# Designing a minibinder against a SnoaL-like polyketide cyclase

The target is a SnoaL-like polyketide cyclase from Actinomycetes.

Target sequence: MTIGEFARAWALAWNSHDSRQVLSLMTDDIVYSDDYAPSVMYGHADVETWLKALWTAFPDLEFEILGAYGPPDGSIGALRWRARATHQGEFAGVPATGRTVDVVGADFHQYRDGRMCQVRGIYDHLTLMRQLDI

Starting binder sequence: LTEEQRELLRRYERGEGPSNVFPRLVHRKAQRLARKVEAGEASERERRKLEKVLQILANRRRPFDAAQ

All structures and outcomes here come from a computer's prediction and assessment of the interface, not from measurement.

## 1. P63A

Problem: What happens when P63A replaces a proline in the binder's third helix with alanine?

Solution: The variant ranks far better and becomes the working design. The starting binder cannot be placed reliably on the target, whereas this one can. Ala63 only grazes target Pro38, so the gain probably comes from removing a helix-breaking residue.

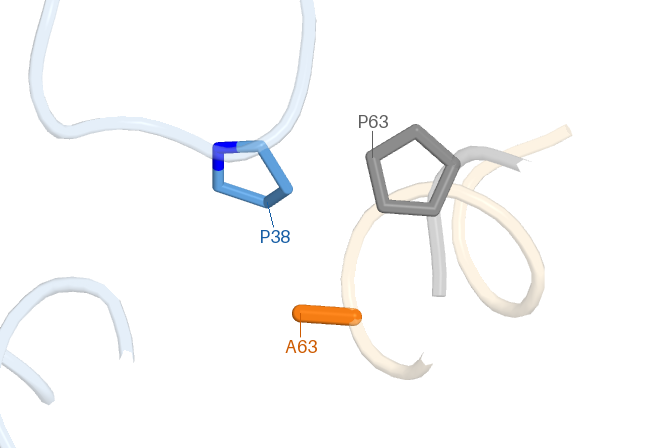
P63A near target Pro38, with the old binder laid onto the new pose; old side chains are gray, new ones orange and target residues blue. Each close-up shows one of several predicted models, with close polar atoms joined by dashes; the text follows the consensus of the predictions, so the two can differ.

## 2. V21T

Problem: V21T exchanges a methyl group for a hydroxyl in helix 2. How does it fare?

Solution: It ranks about the same and is not kept. Val21 lies against target Asp35 and His125, and its backbone hydrogen-bonds to Asp35. Thr21 retains only the His125 contact. Meanwhile, target Asp133 gains a salt bridge with binder Lys52 and loses contact with binder Lys49, so gains and losses may cancel.

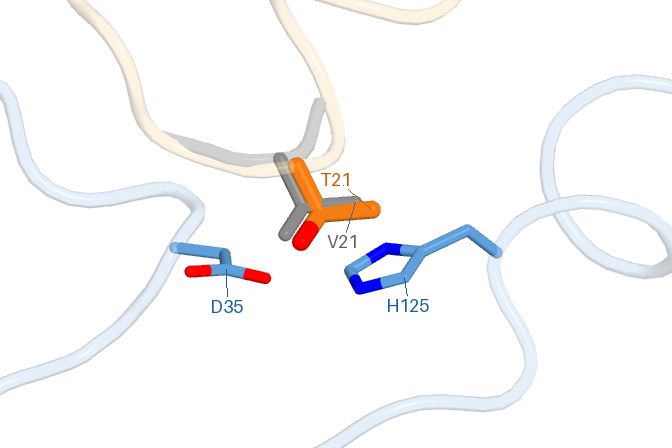
V21T beside target Asp35 and His125.

## 3. N20Y/K29R

Problem: What is the effect of N20Y/K29R, which enlarges a loop residue and a basic residue in helix 2?

Solution: The pair is predicted to impair binding and is dropped. Tyr20 rests on target Asp35 as Asn20 does, and Arg29 preserves the lysine's packing and hydrogen bond with target Ile134. Binder Ala63 even gains contact with target Pro38, so the contacts do not explain the decline.

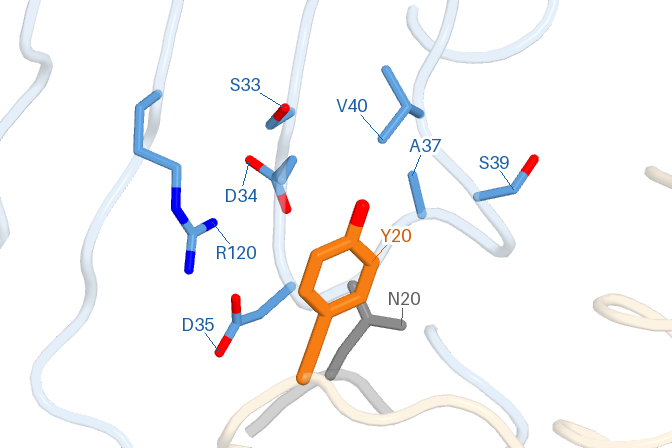
N20Y among target residues including Asp35, Ala37 and Arg120.

## 4. R45K

Problem: R45K trades one positive side chain for another in helix 3. Does the choice matter?

Solution: The ranking hardly moves, and Arg45 stays. The arginine forms a salt bridge with target Asp133, while the shorter lysine makes no lasting contact. That bridge therefore seems dispensable here.

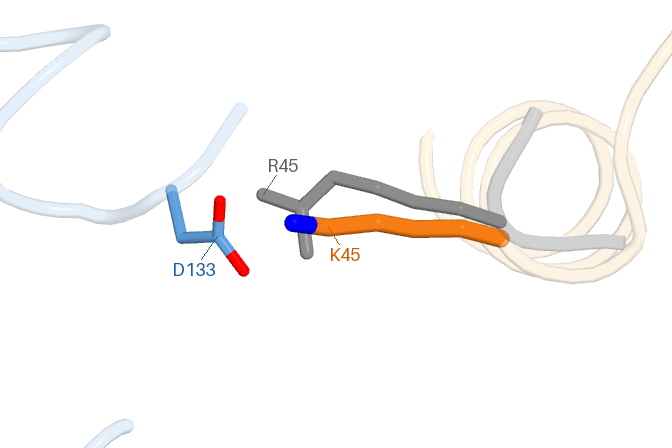
R45K with target Asp133.

## 5. N20I/F22L/N59Y/F64M

Problem: How does N20I/F22L/N59Y/F64M, spanning the loop and helices 2 and 3, compare with the working design?

Solution: It ranks far worse, has no reliable placement on the target, and is discarded. In the working design, Phe22 nestles among target Tyr36, Ala92, Val94, Met129 and Ile134. Asn20 touches target Asp35, Asn59 hydrogen-bonds to the backbone of target Gly93, and Phe64 brushes target Pro38. Removing the aromatic ring from that hydrophobic cluster is a plausible cause, but no mutation is tested alone.

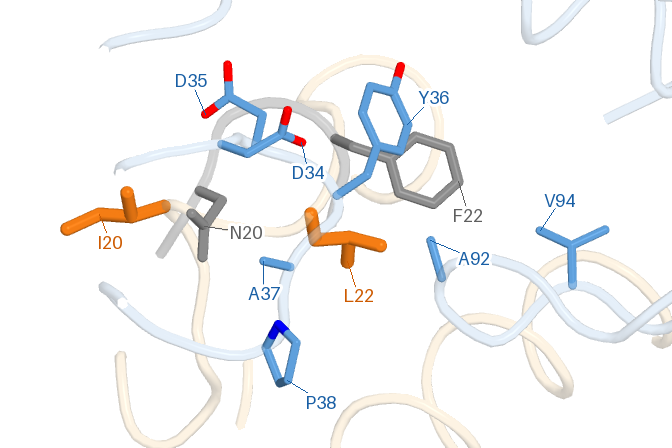
F22L and N20I laid onto the earlier pose, near target Asp35, Tyr36, Ala92 and Val94.

## 6. F22V/K52R/I56T/A67Q

Problem: F22V/K52R/I56T/A67Q alters one position in helix 2 and three in helix 3. What follows?

Solution: Predicted binding is greatly impaired, so the working design stands. Val22 touches target Tyr36 and His125 but lacks the phenylalanine's reach to Ala92, Val94, Met129 and Ile134. Thr56 keeps target Gly93 and Val94 but loses Ile134. Arg52 preserves hydrogen bonds to the target backbone at Leu132 and Asp133, and Gln67 adds one to target Ser39. Reduced hydrophobic packing probably outweighs that addition, though the effects cannot be separated.

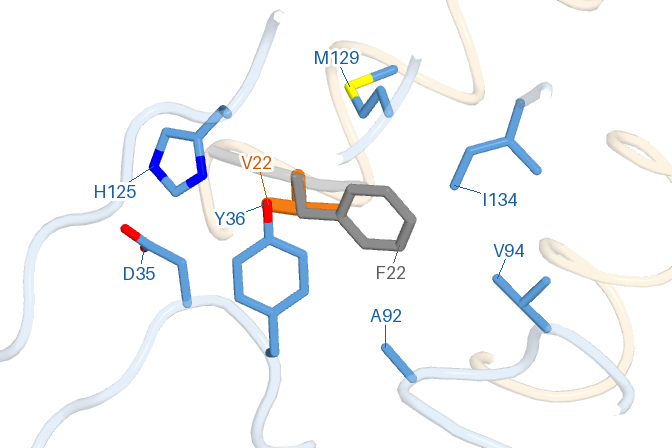
F22V amid target Tyr36, Ala92, Val94, His125, Met129 and Ile134.

## 7. I56S/R60V

Problem: Where does I56S/R60V, which shortens two side chains in helix 3, rank?

Solution: It ranks far worse and is set aside. Ser56 gives up the isoleucine's packing against target Gly93, Val94 and Ile134 for a hydrogen bond to the backbone of target Ala92. Val60 touches that alanine but cannot make the arginine's hydrogen bonds to the target backbone at Asp35, Tyr36 and Ala37. New polar contacts from binder Asn20 and Lys52 apparently fail to compensate, and either mutation could be responsible.

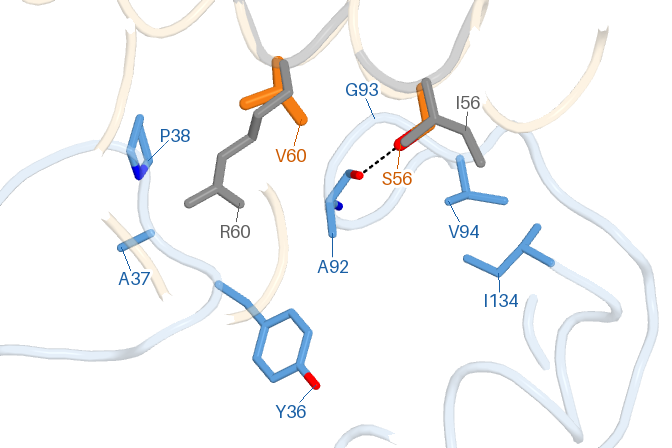
I56S and R60V with target residues including Tyr36, Ala92, Val94 and Ile134.

## 8. V21T/P23A

Problem: What results from V21T/P23A, two mutations near the start of helix 2?

Solution: The pair is predicted to improve binding, and both are carried forward. Thr21 keeps its backbone hydrogen bond to target Asp35 and its contact with target His125. Pro23 skims Asp35, whereas Ala23 has no stable contact. Binder Asn20 and Phe22 gain hydrogen bonds with Asp35, although Phe22 loses target Ala92 and Val94. Together, the mutations may let the helix's first turn present its free amide groups to the aspartate more effectively.

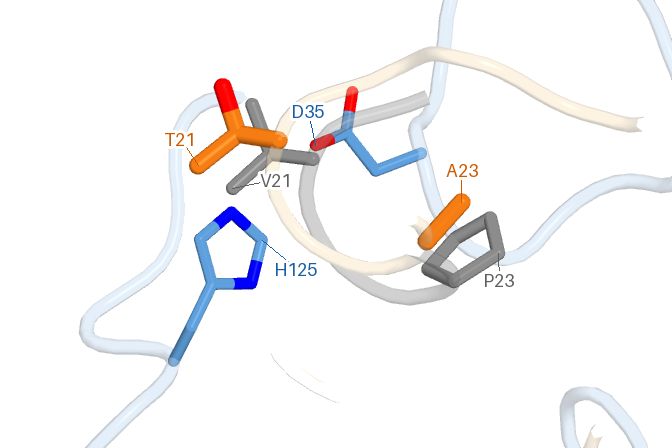
V21T and P23A with target Asp35 and His125.

## 9. E44P

Problem: E44P introduces a proline into helix 3. How does the ranking respond?

Solution: It stays about level, and the mutation is not adopted. Neither residue has a persistent target contact. Position 44 lies early in the helix, where proline is often tolerated, which may explain the result.

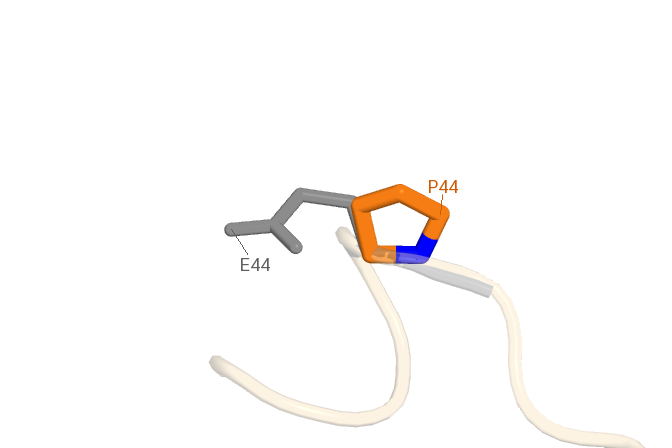
E44P, with no target residue close enough to draw.

## 10. Y12F

Problem: Y12F removes a hydroxyl group from helix 1. What is predicted?

Solution: The variant ranks worse, so Tyr12 remains. Neither ring engages the target steadily, and the contacts offer no explanation. The hydroxyl might help support the binder's own fold.

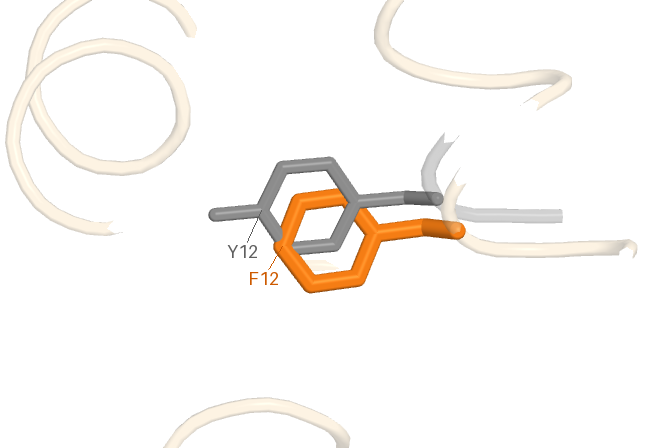
Y12F, with no target residue in drawing range.

## 11. E38D/R61K

Problem: E38D/R61K makes charge-preserving swaps in binder helices 2 and 3. How does it compare?

Solution: It ranks better and becomes the working design. Neither position holds a target contact before or after. Binder Arg45 regains a salt bridge with target Asp133, but losing that bridge makes little difference in variant 4, so it is a weak explanation. The benefit seems indirect and cannot be assigned to either mutation.

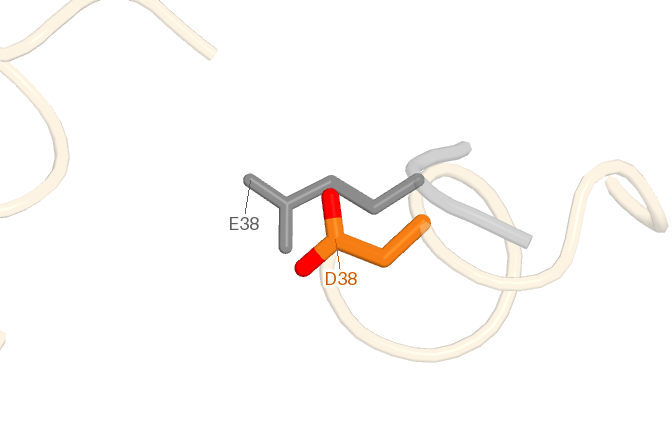
E38D, with no target residue near enough to show.

## 12. T21V

Problem: What happens when T21V restores the original valine in helix 2?

Solution: The reversal is predicted to impair binding, and Thr21 is retained. Val21 still touches target His125, but the backbones of binder residues 21 and 22 both lose their hydrogen bonds to target Asp35. This isolates a benefit of threonine in the working design. Since V21T is neutral in variant 2, that benefit appears to depend on context, perhaps on binder Ala23.

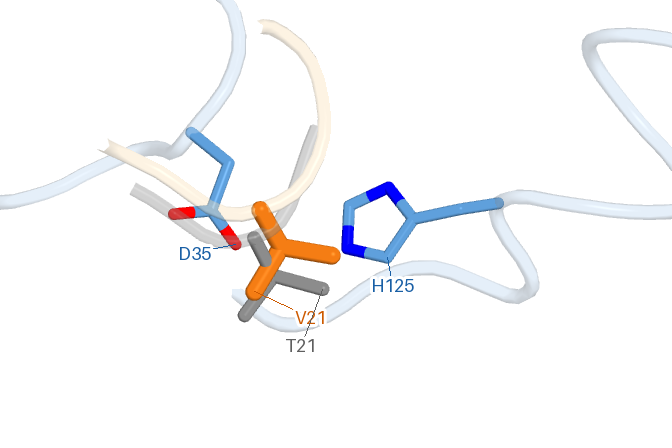
T21V next to target Asp35 and His125.

## 13. Q31E/E51Q

Problem: Q31E/E51Q adds a negative charge to helix 2 and removes one from helix 3. What is the net effect?

Solution: Predicted binding is essentially unchanged, and the pair is not kept. Neither position has a steady target partner in either form, which probably leaves room for such swaps.

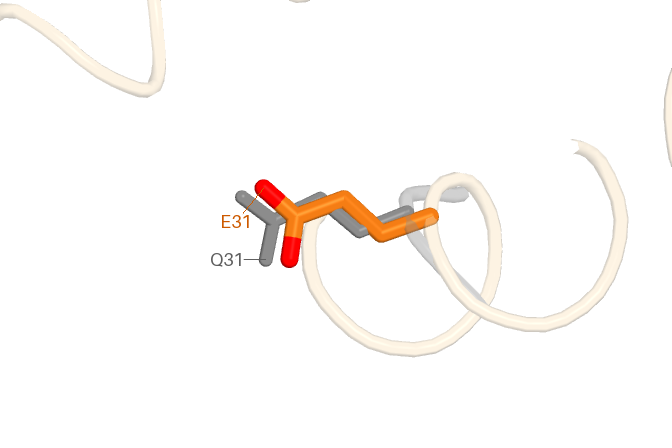
Q31E, with no target residue close enough to appear.

## 14. E13D

Problem: How does E13D, which shortens an acidic side chain in helix 1, affect the design?

Solution: The variant ranks level with the working design, which stays as it is. Neither glutamate nor aspartate makes a lasting target contact here, consistent with a tolerant position.

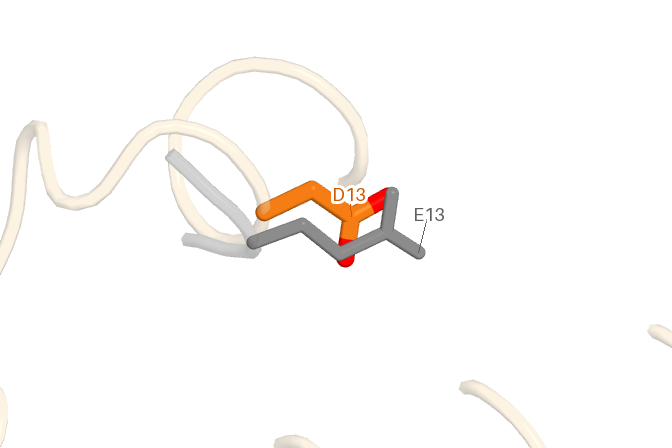
E13D, too far from the target for any of its residues to be drawn.

## 15. F22L/V26Y/N59H/R60W

Problem: F22L/V26Y/N59H/R60W redistributes aromatic rings across helices 2 and 3. How does it fare?

Solution: It ranks far worse and is rejected, with no dependable bound arrangement. In the working design, Phe22 contacts target Asp35, Tyr36, His125, Met129 and Ile134, and Val26 just reaches Met129. Binder Asn59 hydrogen-bonds to the target backbone at Gly93, and binder Arg60 does so at Asp35 and Ala92. Both variants containing F22L lose their placement, which casts suspicion on it, but the three new rings could also crowd the interface.

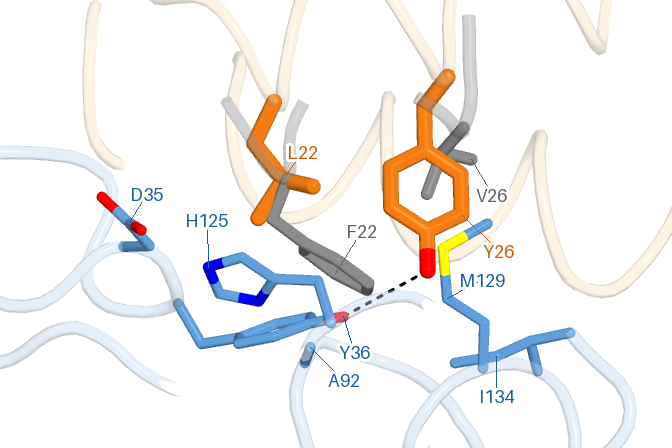
F22L and V26Y laid onto the earlier pose, near target Tyr36, His125, Met129 and Ile134.

## 16. E13A/E51Q/R60Q/F64W

Problem: E13A/E51Q/R60Q/F64W removes three charges and enlarges a ring, across helices 1 and 3. How does it fare?

Solution: It ranks better, and all four mutations enter the working design. Gln60 keeps the arginine's hydrogen bond to the target backbone at Ala92 but not at Asp35. Trp64, like Phe64, only grazes target Pro38, and positions 13 and 51 still lack steady contacts.

Binder Asn20 shifts its packing from target Asp35 to Ala37 and Pro38. The side chain of binder Thr21 gains a hydrogen bond to Asp35, while the backbones of Thr21 and Phe22 each lose one to it. This rearrangement may help, but no single mutation can take the credit.

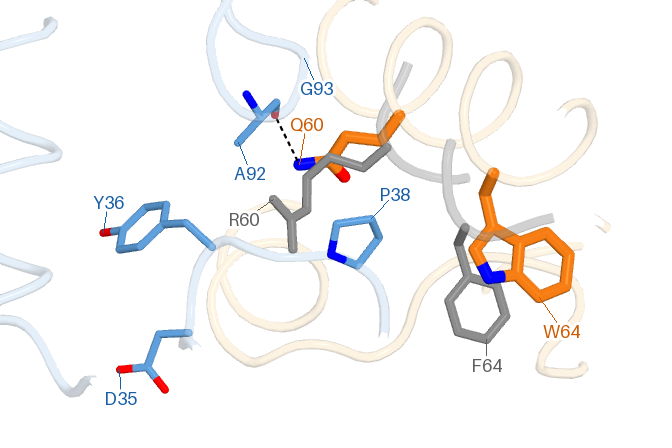
R60Q and F64W with target Asp35, Tyr36, Pro38, Ala92 and Gly93.

## 17. N20M

Problem: What does N20M do by placing a flexible, nonpolar side chain in the binder's loop?

Solution: It impairs predicted binding and is not kept. Asn20 touches target Ala37 and Pro38 and hydrogen-bonds to the backbone of target Asp35. Met20 spreads along the target from Asp35 to Pro38 but lacks that bond. Broader packing seems a poor substitute for a well-placed amide.

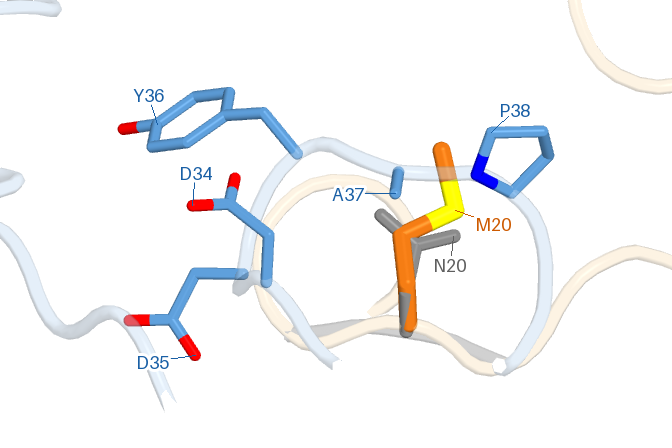
N20M alongside target Asp34 through Pro38.

## 18. L25S

Problem: L25S puts a small polar residue in helix 2. Where does the variant rank?

Solution: It ranks worse, so Leu25 stays. Both residues touch target His125 and Met129, and serine adds a hydrogen bond to His125. Binder Asn20 also rearranges, moving its hydrogen bond from target Asp35 to Ala37. Leucine probably covers the histidine ring and methionine more fully than serine can.

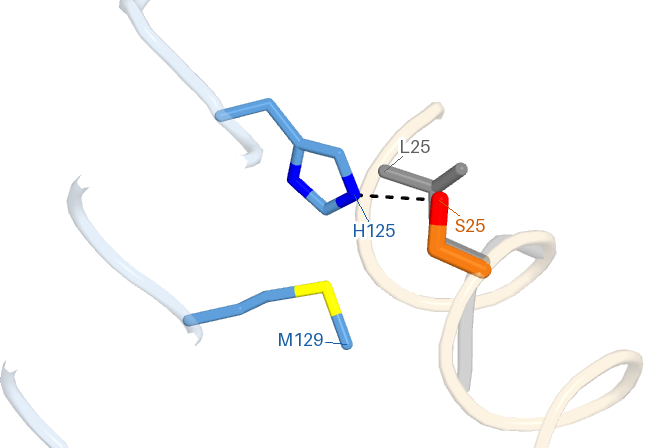
L25S with target His125 and Met129.

## 19. I56H

Problem: I56H replaces a branched side chain in helix 3 with an imidazole ring. What is the outcome?

Solution: The mutation is predicted to impair binding severely and is dropped. His56 touches target Val94 and hydrogen-bonds to the backbone of target Gly93, but loses the isoleucine's packing on Gly93 and Ile134. Binder Asn20 shifts as in variant 18. This single mutation suggests that position 56 needs hydrophobic bulk, in line with the combinations containing I56T and I56S.

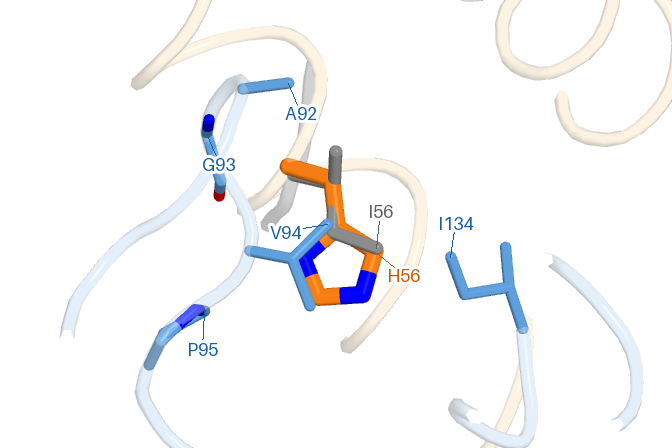
I56H among target Ala92, Gly93, Val94, Pro95 and Ile134.

## What the target wants from a binder

The best design is variant 16, which ranks far better than the start and has a confidently predicted interface. It carries E13A/V21T/P23A/E38D/E51Q/R60Q/R61K/P63A/F64W.

Final binder sequence: LTEEQRELLRRYARGEGPSNTFARLVHRKAQRLARKVDAGEASERERRKLQKVLQILANQKRAWDAAQ

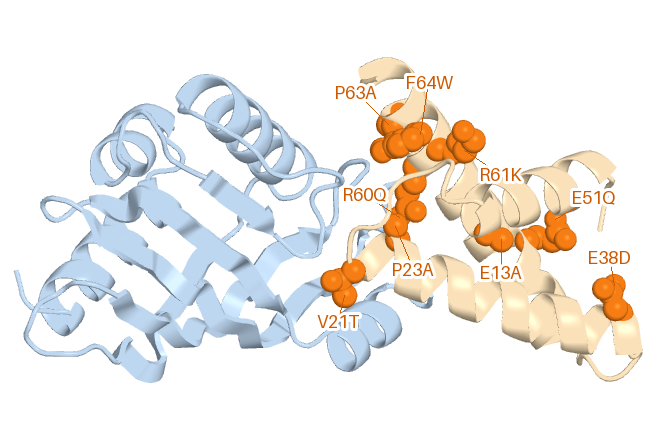
The whole final complex, with the target pale blue, the binder pale orange and side chains that differ from the start as orange spheres.

The predictions favor a hydrophobic center built from three binder residues. Aromatic Phe22 sits among target Tyr36, Ala92, Val94, Met129 and Ile134. Leu25 covers target His125 and Met129, and Ile56 meets target Gly93, Val94 and Ile134. Single mutations support Leu25 and Ile56, while the case for Phe22 rests on combinations.

Around this center, the favored design uses polar groups to hold the target's loops. Binder Asn20 and Thr21 offer an amide and a hydroxyl to target Asp35, reinforced by backbone-to-backbone bonds from Thr21 and Phe22. The amides of binder Asn59 and Gln60 reach the target backbone at Gly93 and Ala92. Positively charged binder Lys29, Arg45, Lys49 and Lys52 surround the target's terminal Asp133 and Ile134, although the Arg45 bridge appears optional.

The predictions also favor alanine over proline at binder position 63, and at 23 when introduced with Thr21. They argue against methionine at 20, against removing the hydroxyl of Tyr12, and above all against smaller or more polar side chains in the hydrophobic center, even when these add a hydrogen bond.